Point mutations in a minibinder against an Evtepia exonuclease domain-containing protein

The target is an exonuclease domain-containing protein from Evtepia, and the sequence used may cover just one domain of it. The binding site combines loops and short helical stretches, with many basic side chains among them.

Target sequence: MDVRDKQSLPLSANQHVDFVAIDFETATSDPNSACAVGLAFVVGLRVVATTHHLIQPPGNRYDQGNIHVHGIYPEDTEHAPDFLTVWQELHPLLAGKALIAHNARFDMSVIKASLAAYGDPYVRQYADFKYIDSIAMARDLVPGRKNLAACAQALAIPLTHHHNAECDAVACAQIAIACIQANHCLNLGEFCFSQPHIRIQEVADLALPVAPQPPSQRRKPRVSPAYRPPIRPKEIRPQVSFFDPKHPLYQKAVVFTGELSIDRREAMQRAVNVGAVIKTAVSRKTDFLVVGRQYDGPGGTATVSNKEEKARAILAEGKSNLCLLTEAEFFRLLQGSLHHTLPAEPRAAATKP

Starting minibinder, 93 residues: MTEFEKKLEIAKEKIYEALSDIHDSDGDPIIDVEQFIDGDESFFLIKANGFIILEVYVDEDGDIVDLRPSKGSEGEDVDELEKRIDKVVRKYI

The predicted pose of the binder on its target:
């Protein structure tokens, strides 16, 4: 290769760009939680420039699942600019250009929700974009699953560092280019004209998503003044220095279901203080399922929880020591007063963790 | 790649298939599934419209040992997802 062969140009607001592929990483399941953005600028069916920016999400808050996906930690964004600061820097490079994203509703939701948090004028000023979903572009060319990795594989496009916003934006751009080329088109406009299923959409028309909900949810609209996070058993630590290894709950896997007479976090704390291991799912390794009250409202009939159904199925297999406890039986075990509910399953307490 | 890792990859695909009837109002599938290993923990991430709604931890025996729903993804809908995923992991792991 000739060492004088220049493959990229400095990016400027004046350079003609055919379209821009965009990818966001998010810190939580809130659309207003971007923590990284990657862009790939396309001219003449070639990626000519890329960029990557870290973004400080609101409160610099992350969910562990999101960190597992993209490897961005709160420490990485501790001093990063907020969304509006980054977006105002990028907007002159994006204004008037078509955006392409893979599963584009996701990325456009991030843009719109993040700007809406600053106010409607910011949405009108900084989210005036047309966009196309590269999944729709790949519909007829890629059979089966059309997530980014599957499309890249089917089209022989390298996908290094998947879940890096810049690398994923480049892969998205290459998917779009491959689709245009496979249909013998010269550019995106010709491709869209020739493909009647492609919708050129506008971010202004995108309805902002409510919190993600599984499709079977039928509850009345949620108007909650305060978010209450799920109880995470790993965050409940013993308040004692010693455990009695003869305690009936010592080193036993305990799961709770239904309404208890006390706060569930307090019940979990009491169990942890005697050496129990709290789990959130029933399995063949569960020792006790504590069944609280489960009714369809005042005067209604008792219902069976999904956890109770699973526990009964496990017991029907005949190979588990799983024991269903009433709340009263659980409190008696906490005090060490029940002497007929448990096979003696001694485990050496001194071998903890 | 260990035998367990191979089973996790198969189970990931089967979980996707088991949840593929979940659609938006336009009839488009909304669920995606990813699989990760972090130290001794093996888990699936269930995404709806690109957003994580549930983390499902499994052991080498095909038991779900922990569930971590995202903020706002609680209650009866998580239970239905667990039921479907449990059938898959017990069969394929």
């Amino acid at each position: 290769m000739d060492v004088r062969d220049k493959q990229s140009l400095p990016l400027s607001a004046n350079q003609h760009v055919d379209f821009v592929a965009i990818d966001f990483e998010t810190a939580t399941s809130d659309p207003n939680s971007a923590c990284a953005v990657g862009l790939a600028f396309v001219v003449g069916l070639r990626v000519v420039a890329t960029t990557h920016h870290l973004i400080q999400p609101p409160g610099n808050r992350y969910d562990q699942g999101n960190i597992h996906v993209h490897g961005i930690y709160p420490e990485d964004t501790e001093h990063a600019p907020d969304f509006l600061t980054v977006w105002q820097e990028l907007h002159p490079l994006l204004a008037g250009k078509a955006l392409i994203a893979h599963n584009a509703r996701f990325d456009m939701s991030v843009i719109k929700a993040s700007l809406a948090a600053y106010g409607d004028p910011y949405v009108r000023q900084y989210a005036d974009f047309k966009y196309i979903d590269s999944i729709a572009m790949a519909r007829d060319l890629v059979p089966g699953r059309k997530n980014l990795a599957a499309c890249a594989q089917a089209l022989a496009i390298p996908l290094t560092h998947h879940h890096n916003a810049e690398c994923d934006a480049v892969a998205c751009a290459q998917i779009a280019i491959a689709c245009i080329q496979a249909n013998h088109c010269l550019n995106l406009g010709e491709f869209c004209f020739s493909q009647p299923h492609i919708r050129i959409q506008e971010v202004a028309d995108l309805a902002l998503p409510v919190a993600p909900q599984p499709p079977s949810q039928r509850r009345k609209p949620r108007v909650s003044p305060a978010y209450r996070p799920p109880i995470r058993p790993k965050e409940i630590r013993p308040q004692v220095s010693f455990f009695d290894p003869k305690h009936p709950l010592y080193q036993k896997a305990v799961v709770f279901t239904g309404e208890l007479s006390i706060d569930r976090r307090e019940a979990m704390q009491r169990a942890v203080n005697v050496g129990a291991v709290i789990k959130t799912a029933v399995s063949r390794k569960t020792d006790f399922l504590v069944v609280g009250r489960q009714y369809d409202g005042p005067g209604g009939t008792a219902t069976v929880s999904n956890k109770e159904e699973k526990a009964r199925a496990i017991l029907a297999e005949g190979k588990s020591n799983l024991c269903l406890l009433t709340e009263a039986e659980f409190f008696r075990l906490l005090q060490g007063s029940l002497h007929h509910t448990l096979p003696a399953e001694p485990r050496a307490a001194a071998t903890k963790p | 790649m260990t035998e367990f890792e191979k089973k996790l990859e198969i189970a990931k695909e089967k979980i996707y298939e088991a949840l593929s009837d979940i659609h938006d109002s336009d009839g488009d599938p909304i669920i995606d599934v990813e699989q990760f290993i972090d130290g001794d923990e093996s888990f699936f991430l269930i995404k709806a419209n690109g957003f994580i709604i549930l983390e499902v931890y499994v052991d080498e025996d095909g038991d779900i040992v922990d569930l971590r729903p995202s903020k706002g993804s609680e209650g009866e809908d998580v239970d239905e997802l667990e039921k479907r995923i449990d059938k898959v992991v017990r069969k394929y792991i």

In the starting complex, the binder's third strand lies against target S29, P31, G65, N66 and F106, while acidic binder residues pair with target R145, K234, R284 and K285. All structures and binding effects here are computational estimates that only experiments could confirm. Each variant is made from, and compared with, the best binder so far, called the template.

I22->W enlarges a binder loop residue that rests on target P215. The variant is predicted to bind about as well as the template and is not kept. The tryptophan finds no lasting partner and the binder shifts, its F51 leaving target P212 as its D61 settles against target K285. The P215 contact therefore seems to contribute little.

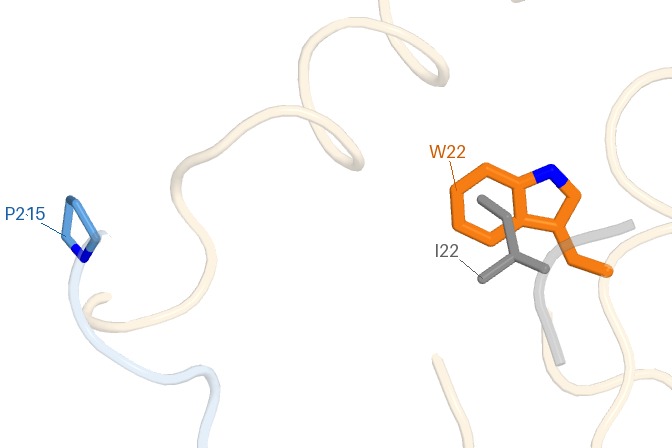
I22->W beside target P215, with the old side chain in gray, the new one in orange and the target in blue. Here and below, any dashes link polar atoms that lie close in one sampled model; the discussion ignores those that don't recur across predictions.

I52->T alters the binder's third strand, where the isoleucine lies against target G65 and N66 and its backbone hydrogen-bonds to target S29. The mutation is computed to be unfavorable and is dropped. The binder can no longer be placed reliably, so its new contacts are unknown. Threonine keeps the branched shape but is smaller and more polar, which suggests that nonpolar bulk matters here.

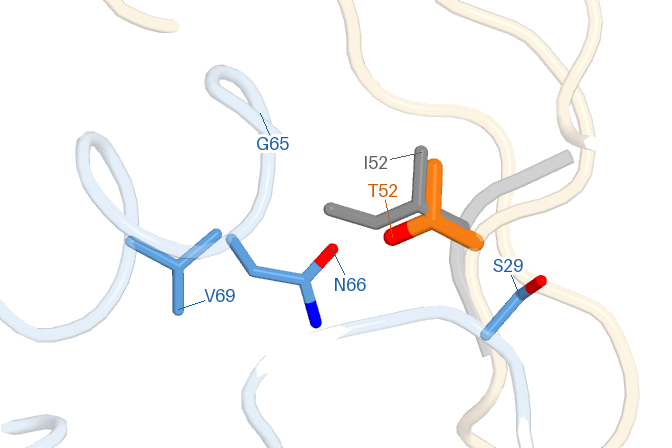
I52->T with target S29, G65, N66 and V69.

K71->Y replaces a binder loop lysine that sits near another positive charge, target R61. This variant is predicted to bind better and becomes the template. The tyrosine rests against target Y227, and in the shifted complex binder D61 gains a backbone hydrogen bond with target R284. Relief of charge repulsion and the new packing probably both contribute.

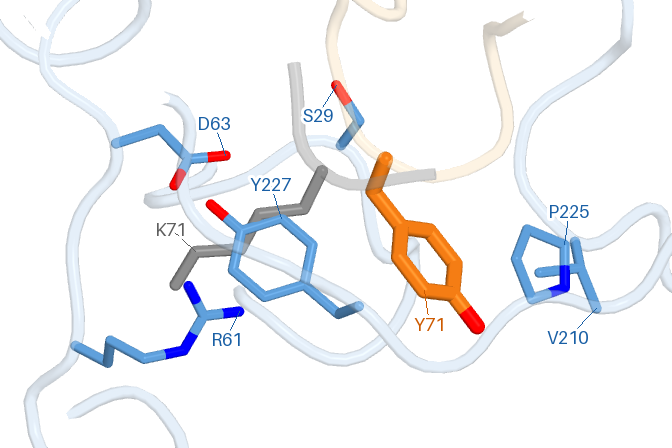
K71->Y among target S29, R61, P225 and Y227.

F51->S removes a third-strand aromatic ring that nestles against target S29, P31 and F106. By the model, the variant is far less likely to bind, and it is discarded. No dependable bound arrangement emerges. Serine is presumably too small and polar to cover the hydrophobic surface of the target's proline and phenylalanine.

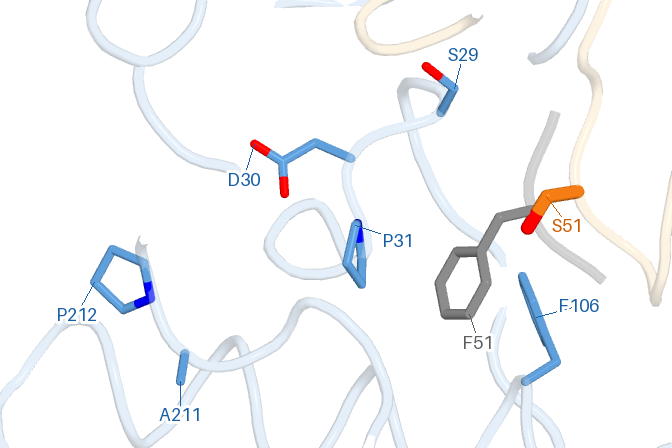
F51->S with target S29, P31, F106 and P212.

F51->I exchanges the same ring, with its contacts to target S29, P31 and F106, for a branched aliphatic side chain. Predicted binding is worse, so the template keeps F51. Isoleucine reaches target S29 and F106 but misses P31. Elsewhere, binder D32 loses its salt bridge to target R145 while binder D28 gains one to target R139. The penalty is milder than with serine, suggesting that hydrophobicity does part of the job and the ring's breadth does the rest.

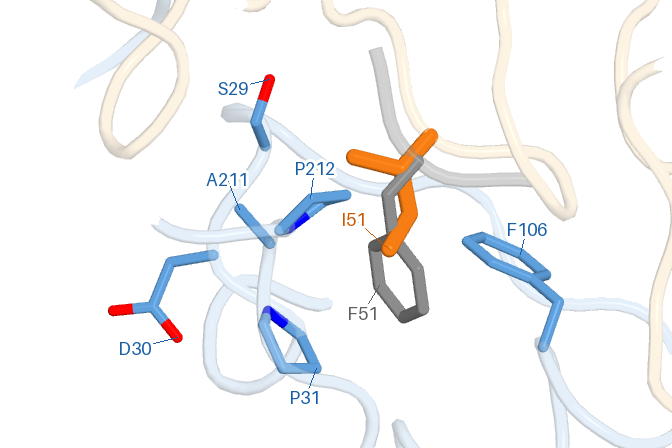
F51->I with target S29, P31, F106 and P212.

D66->N neutralizes an aspartate on the binder's fourth strand that hydrogen-bonds to target T280. The change is computed to be favorable and joins Y71 in the template. The asparagine keeps that bond, adds one to the backbone of target T280 and lies against target K279. Binder E55 also gains a salt bridge to target R232. A likely explanation is that an amide can donate hydrogen bonds as well as accept them, whereas a carboxylate only accepts.

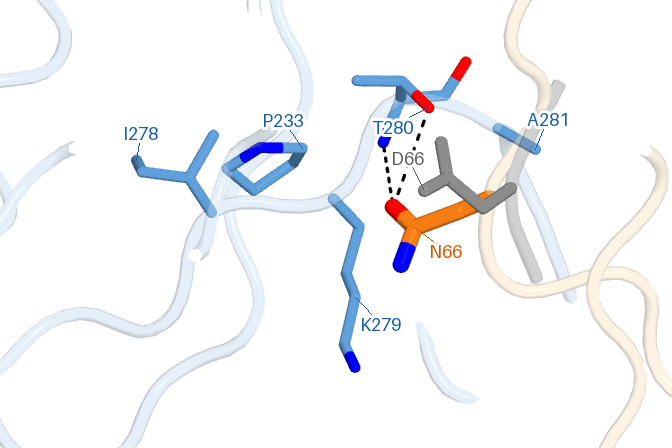
D66->N next to target I278, K279, T280 and A281.

G72->M adds a long side chain at a binder loop glycine that has no consistent target contact. The variant is predicted to bind much worse and is set aside. Methionine touches target S29, but the binder moves: its Y57 loses a hydrogen bond to target R232, and its D61 and D63 lose contacts with target R284. The added bulk may displace the binder, or the loop may need a backbone shape that glycine adopts most easily.

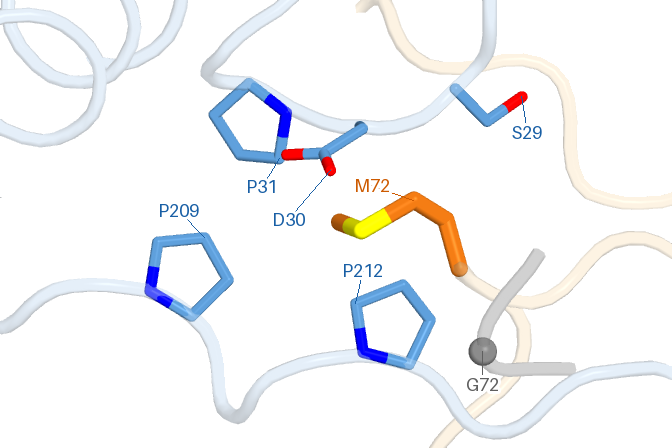
G72->M near target S29, D30, P31 and P212, with the earlier binder overlaid on the new pose.

I52->H puts a polar ring in place of the isoleucine that covers target G65 and N66 and bonds through its backbone to target S29. The model rates this variant less likely to bind, and I52 stays. Histidine lies against target N66 and V69, giving up both G65 and the backbone bond, and neighboring binder F51 also parts from target S29. Together with the threonine result, this suggests that an aliphatic side chain of isoleucine's size helps seat the strand.

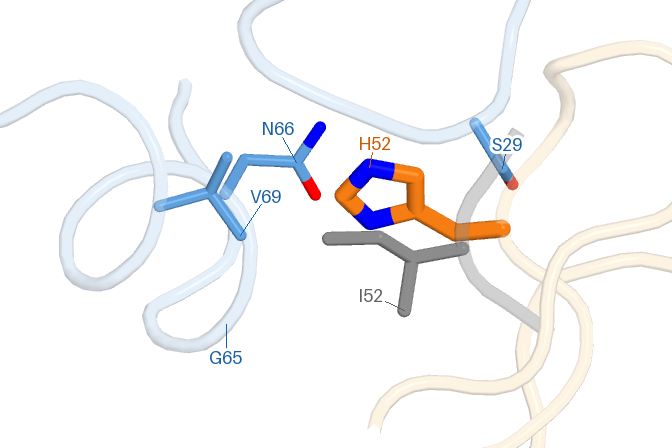
I52->H with target S29, G65, N66 and V69.

E76->F changes a glutamate in the binder's second helix that lies against target R222 and forms a salt bridge with it. The computed effect is about neutral, leaving the template as it is. Phenylalanine makes no persistent target contact. Binder Y71 picks up target S29, while binder E55 loses its hydrogen bond to the backbone of target G65. The R222 salt bridge appears dispensable, as solvent-exposed ion pairs often are.

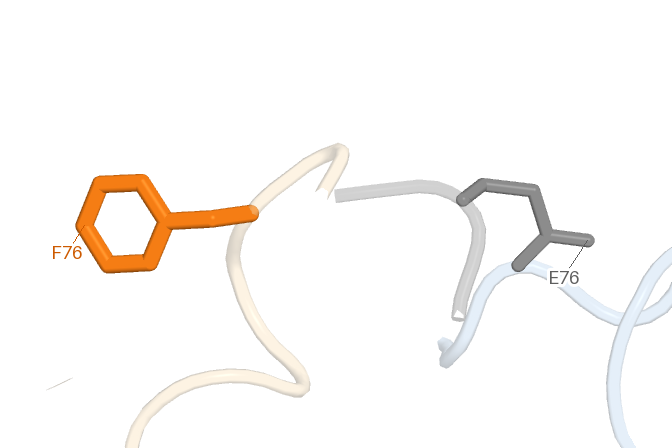
E76->F, with the earlier binder overlaid on the new pose and no target residue near enough to draw.

L67->S shortens a fourth-strand leucine that touches target A281 and makes a backbone hydrogen bond to target T280. The variant is predicted to bind worse and is not adopted. The backbone bond survives, but the A281 contact goes, as does the salt bridge from binder E82 to target K310, although binder K83 now pairs with target E309. Leucine's nonpolar bulk may help position both the strand and the second helix.

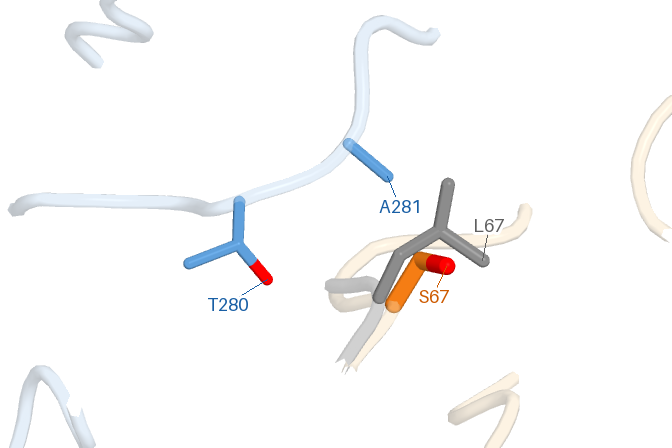
L67->S beside target T280 and A281.

I64->V trims one carbon from a binder loop residue that only grazes target A281, V282 and S283. The mutation is computed to be strongly unfavorable and is rejected. Valine has no stable hold on the target, and the binder repositions. Its E55 and Y57 lose their bonds to target R232, and its D59 switches from target K285 to K307. The isoleucine's light contacts do not explain so large an effect, though it may support the binder's own packing.

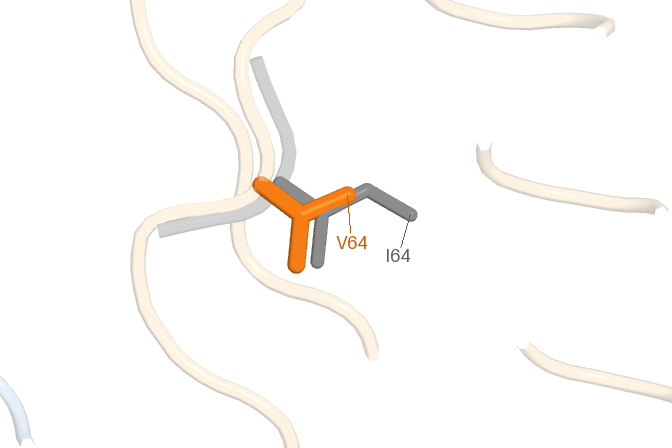
I64->V, with the earlier binder superimposed on the new pose and no target residue within drawing range.

E34->D shortens a first-strand glutamate that hydrogen-bonds to target H163. By the model, the variant is about as likely to bind as the template, which retains E34. The aspartate no longer reaches target H163 and merely brushes target V69, so that hydrogen bond seems to be worth little.

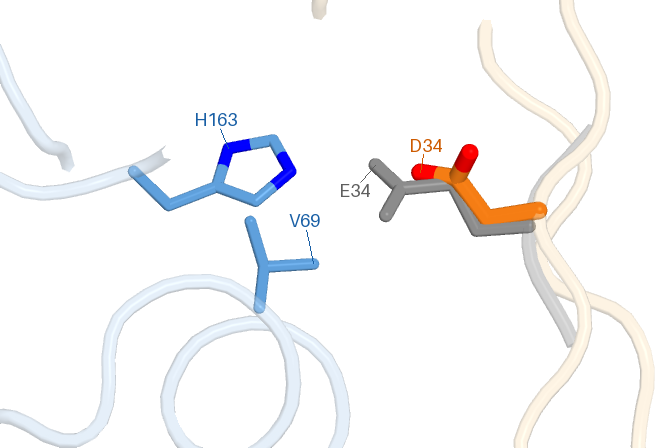
E34->D with target V69 and H163.

Y71->P replaces the binder loop tyrosine that rests on target Y227. Predicted binding is essentially unchanged, and the tyrosine is carried forward. Proline lies against target P229 instead, and binder E55 loses its bond to the backbone of target G65. Since such different side chains fare alike, the advantage over lysine probably comes from removing the positive charge while offering some packing surface, with no need for an aromatic ring.

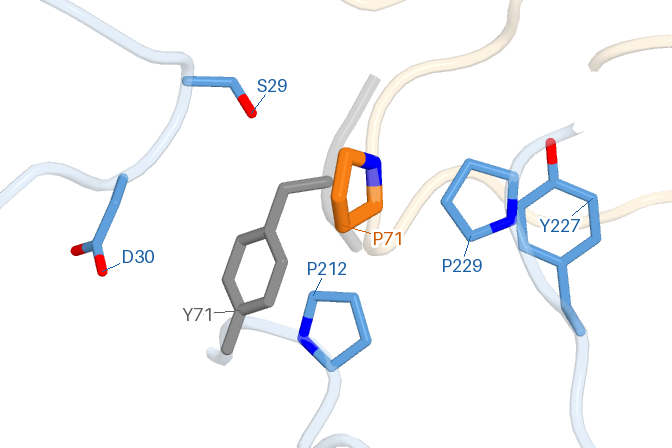
Y71->P among target S29, P212, Y227 and P229.

D79->A removes a carboxylate from the binder's second helix, where it sits against target N306. The variant is far less likely to bind, by the model, and D79 is retained. Alanine makes no regular target contact, and the binder shifts much as it does with I64->V: its E55 and Y57 lose their bonds to target R232, and its D59 trades target K285 for K307. The aspartate may act as a polar anchor that keeps the helix, and with it the wider interface, in register.

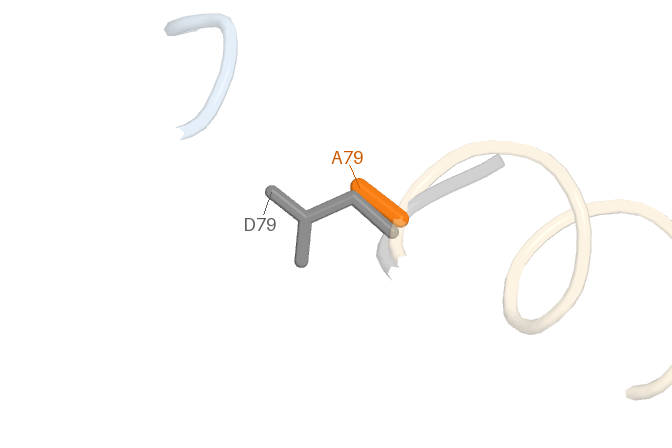
D79->A, with the earlier binder overlaid on the new pose and no target residue close enough to show.

R68->Y replaces a fourth-strand arginine that lies along target P230 and R232, close to the latter's positive charge. The variant is predicted to bind better and becomes the template. Tyrosine keeps both packing partners and extends to target P233 and T280. Some contacts lapse, including the hydrogen bonds from binder D38 to target H68 and from binder Y57 to target R232, and the packing of binder L67 on target A281. A neutral ring plausibly outweighs these losses by covering the proline-rich stretch without repelling its arginine.

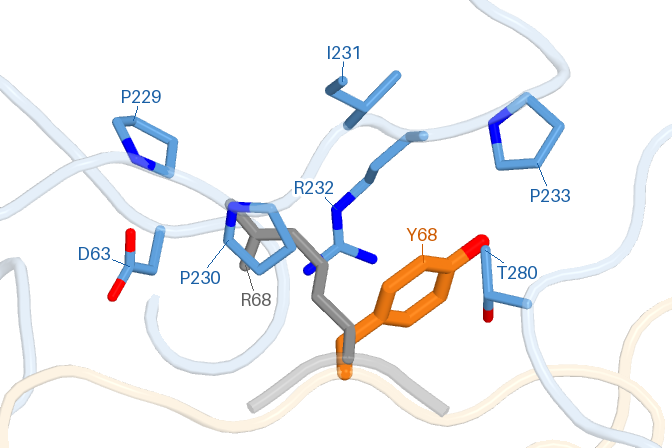
R68->Y against target P230, R232, P233 and T280.

N66->Q lengthens the binder amide that hydrogen-bonds to both the side chain and the backbone of target T280. The mutation is computed to be unfavorable, so the asparagine remains. Glutamine preserves those bonds and touches target K279, but binder Y68 loses its contact with target T280. An amide alone is apparently not enough, and the extra length may disturb the fit of the neighboring tyrosine.

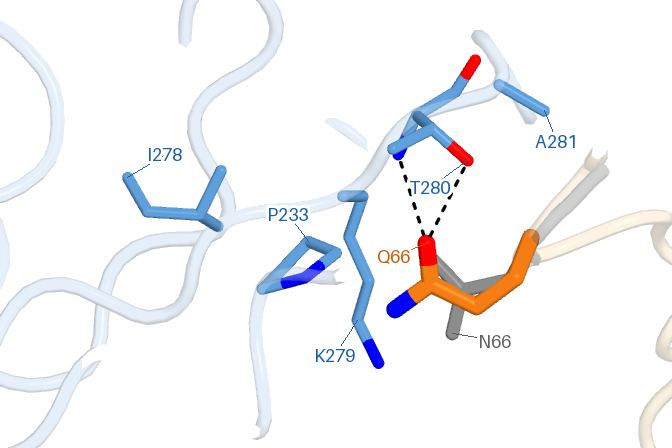
N66->Q next to target P233, K279, T280 and A281.

The best design of the series carries D66->N + R68->Y + K71->Y and is predicted to bind far better than the starting minibinder, with a confidently modelled interface.

Its sequence is: MTEFEKKLEIAKEKIYEALSDIHDSDGDPIIDVEQFIDGDESFFLIKANGFIILEVYVDEDGDIVNLYPSYGSEGEDVDELEKRIDKVVRKYI

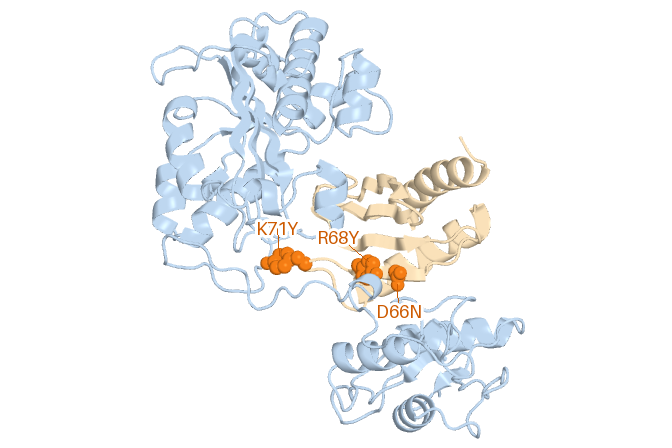
The whole final complex, with the target in pale blue, the binder in pale orange and the side chains from D66->N + R68->Y + K71->Y as orange spheres.

Against this target, the predictions favor an interface carried by the binder's third and fourth strands. On the third, they call for a broad hydrophobic ring at position 51 against target P31 and F106, and isoleucine at 52 over target G65 and N66. On the fourth, they favor a short amide at 66 to bond with target T280, leucine at 67, and a neutral aromatic at 68 along target P230 to P233. Binder position 71 does best uncharged, with tyrosine and proline performing alike. Around this core, acidic binder residues meet target R145, R232, K234, R284, K285 and K310, although these pairings are not tested individually.

The predictions also favor retaining binder I64, G72 and D79, where the substitutions tried shift the whole binder at a large cost, while binder positions 22, 34 and 76 tolerate the changes made. The features to avoid, by the model, are smaller or polar side chains at binder positions 51, 52 and 67, a carboxylate or a longer amide at 66, bulk at 72, and positive charges at 68 and 71, where they face the target's arginines.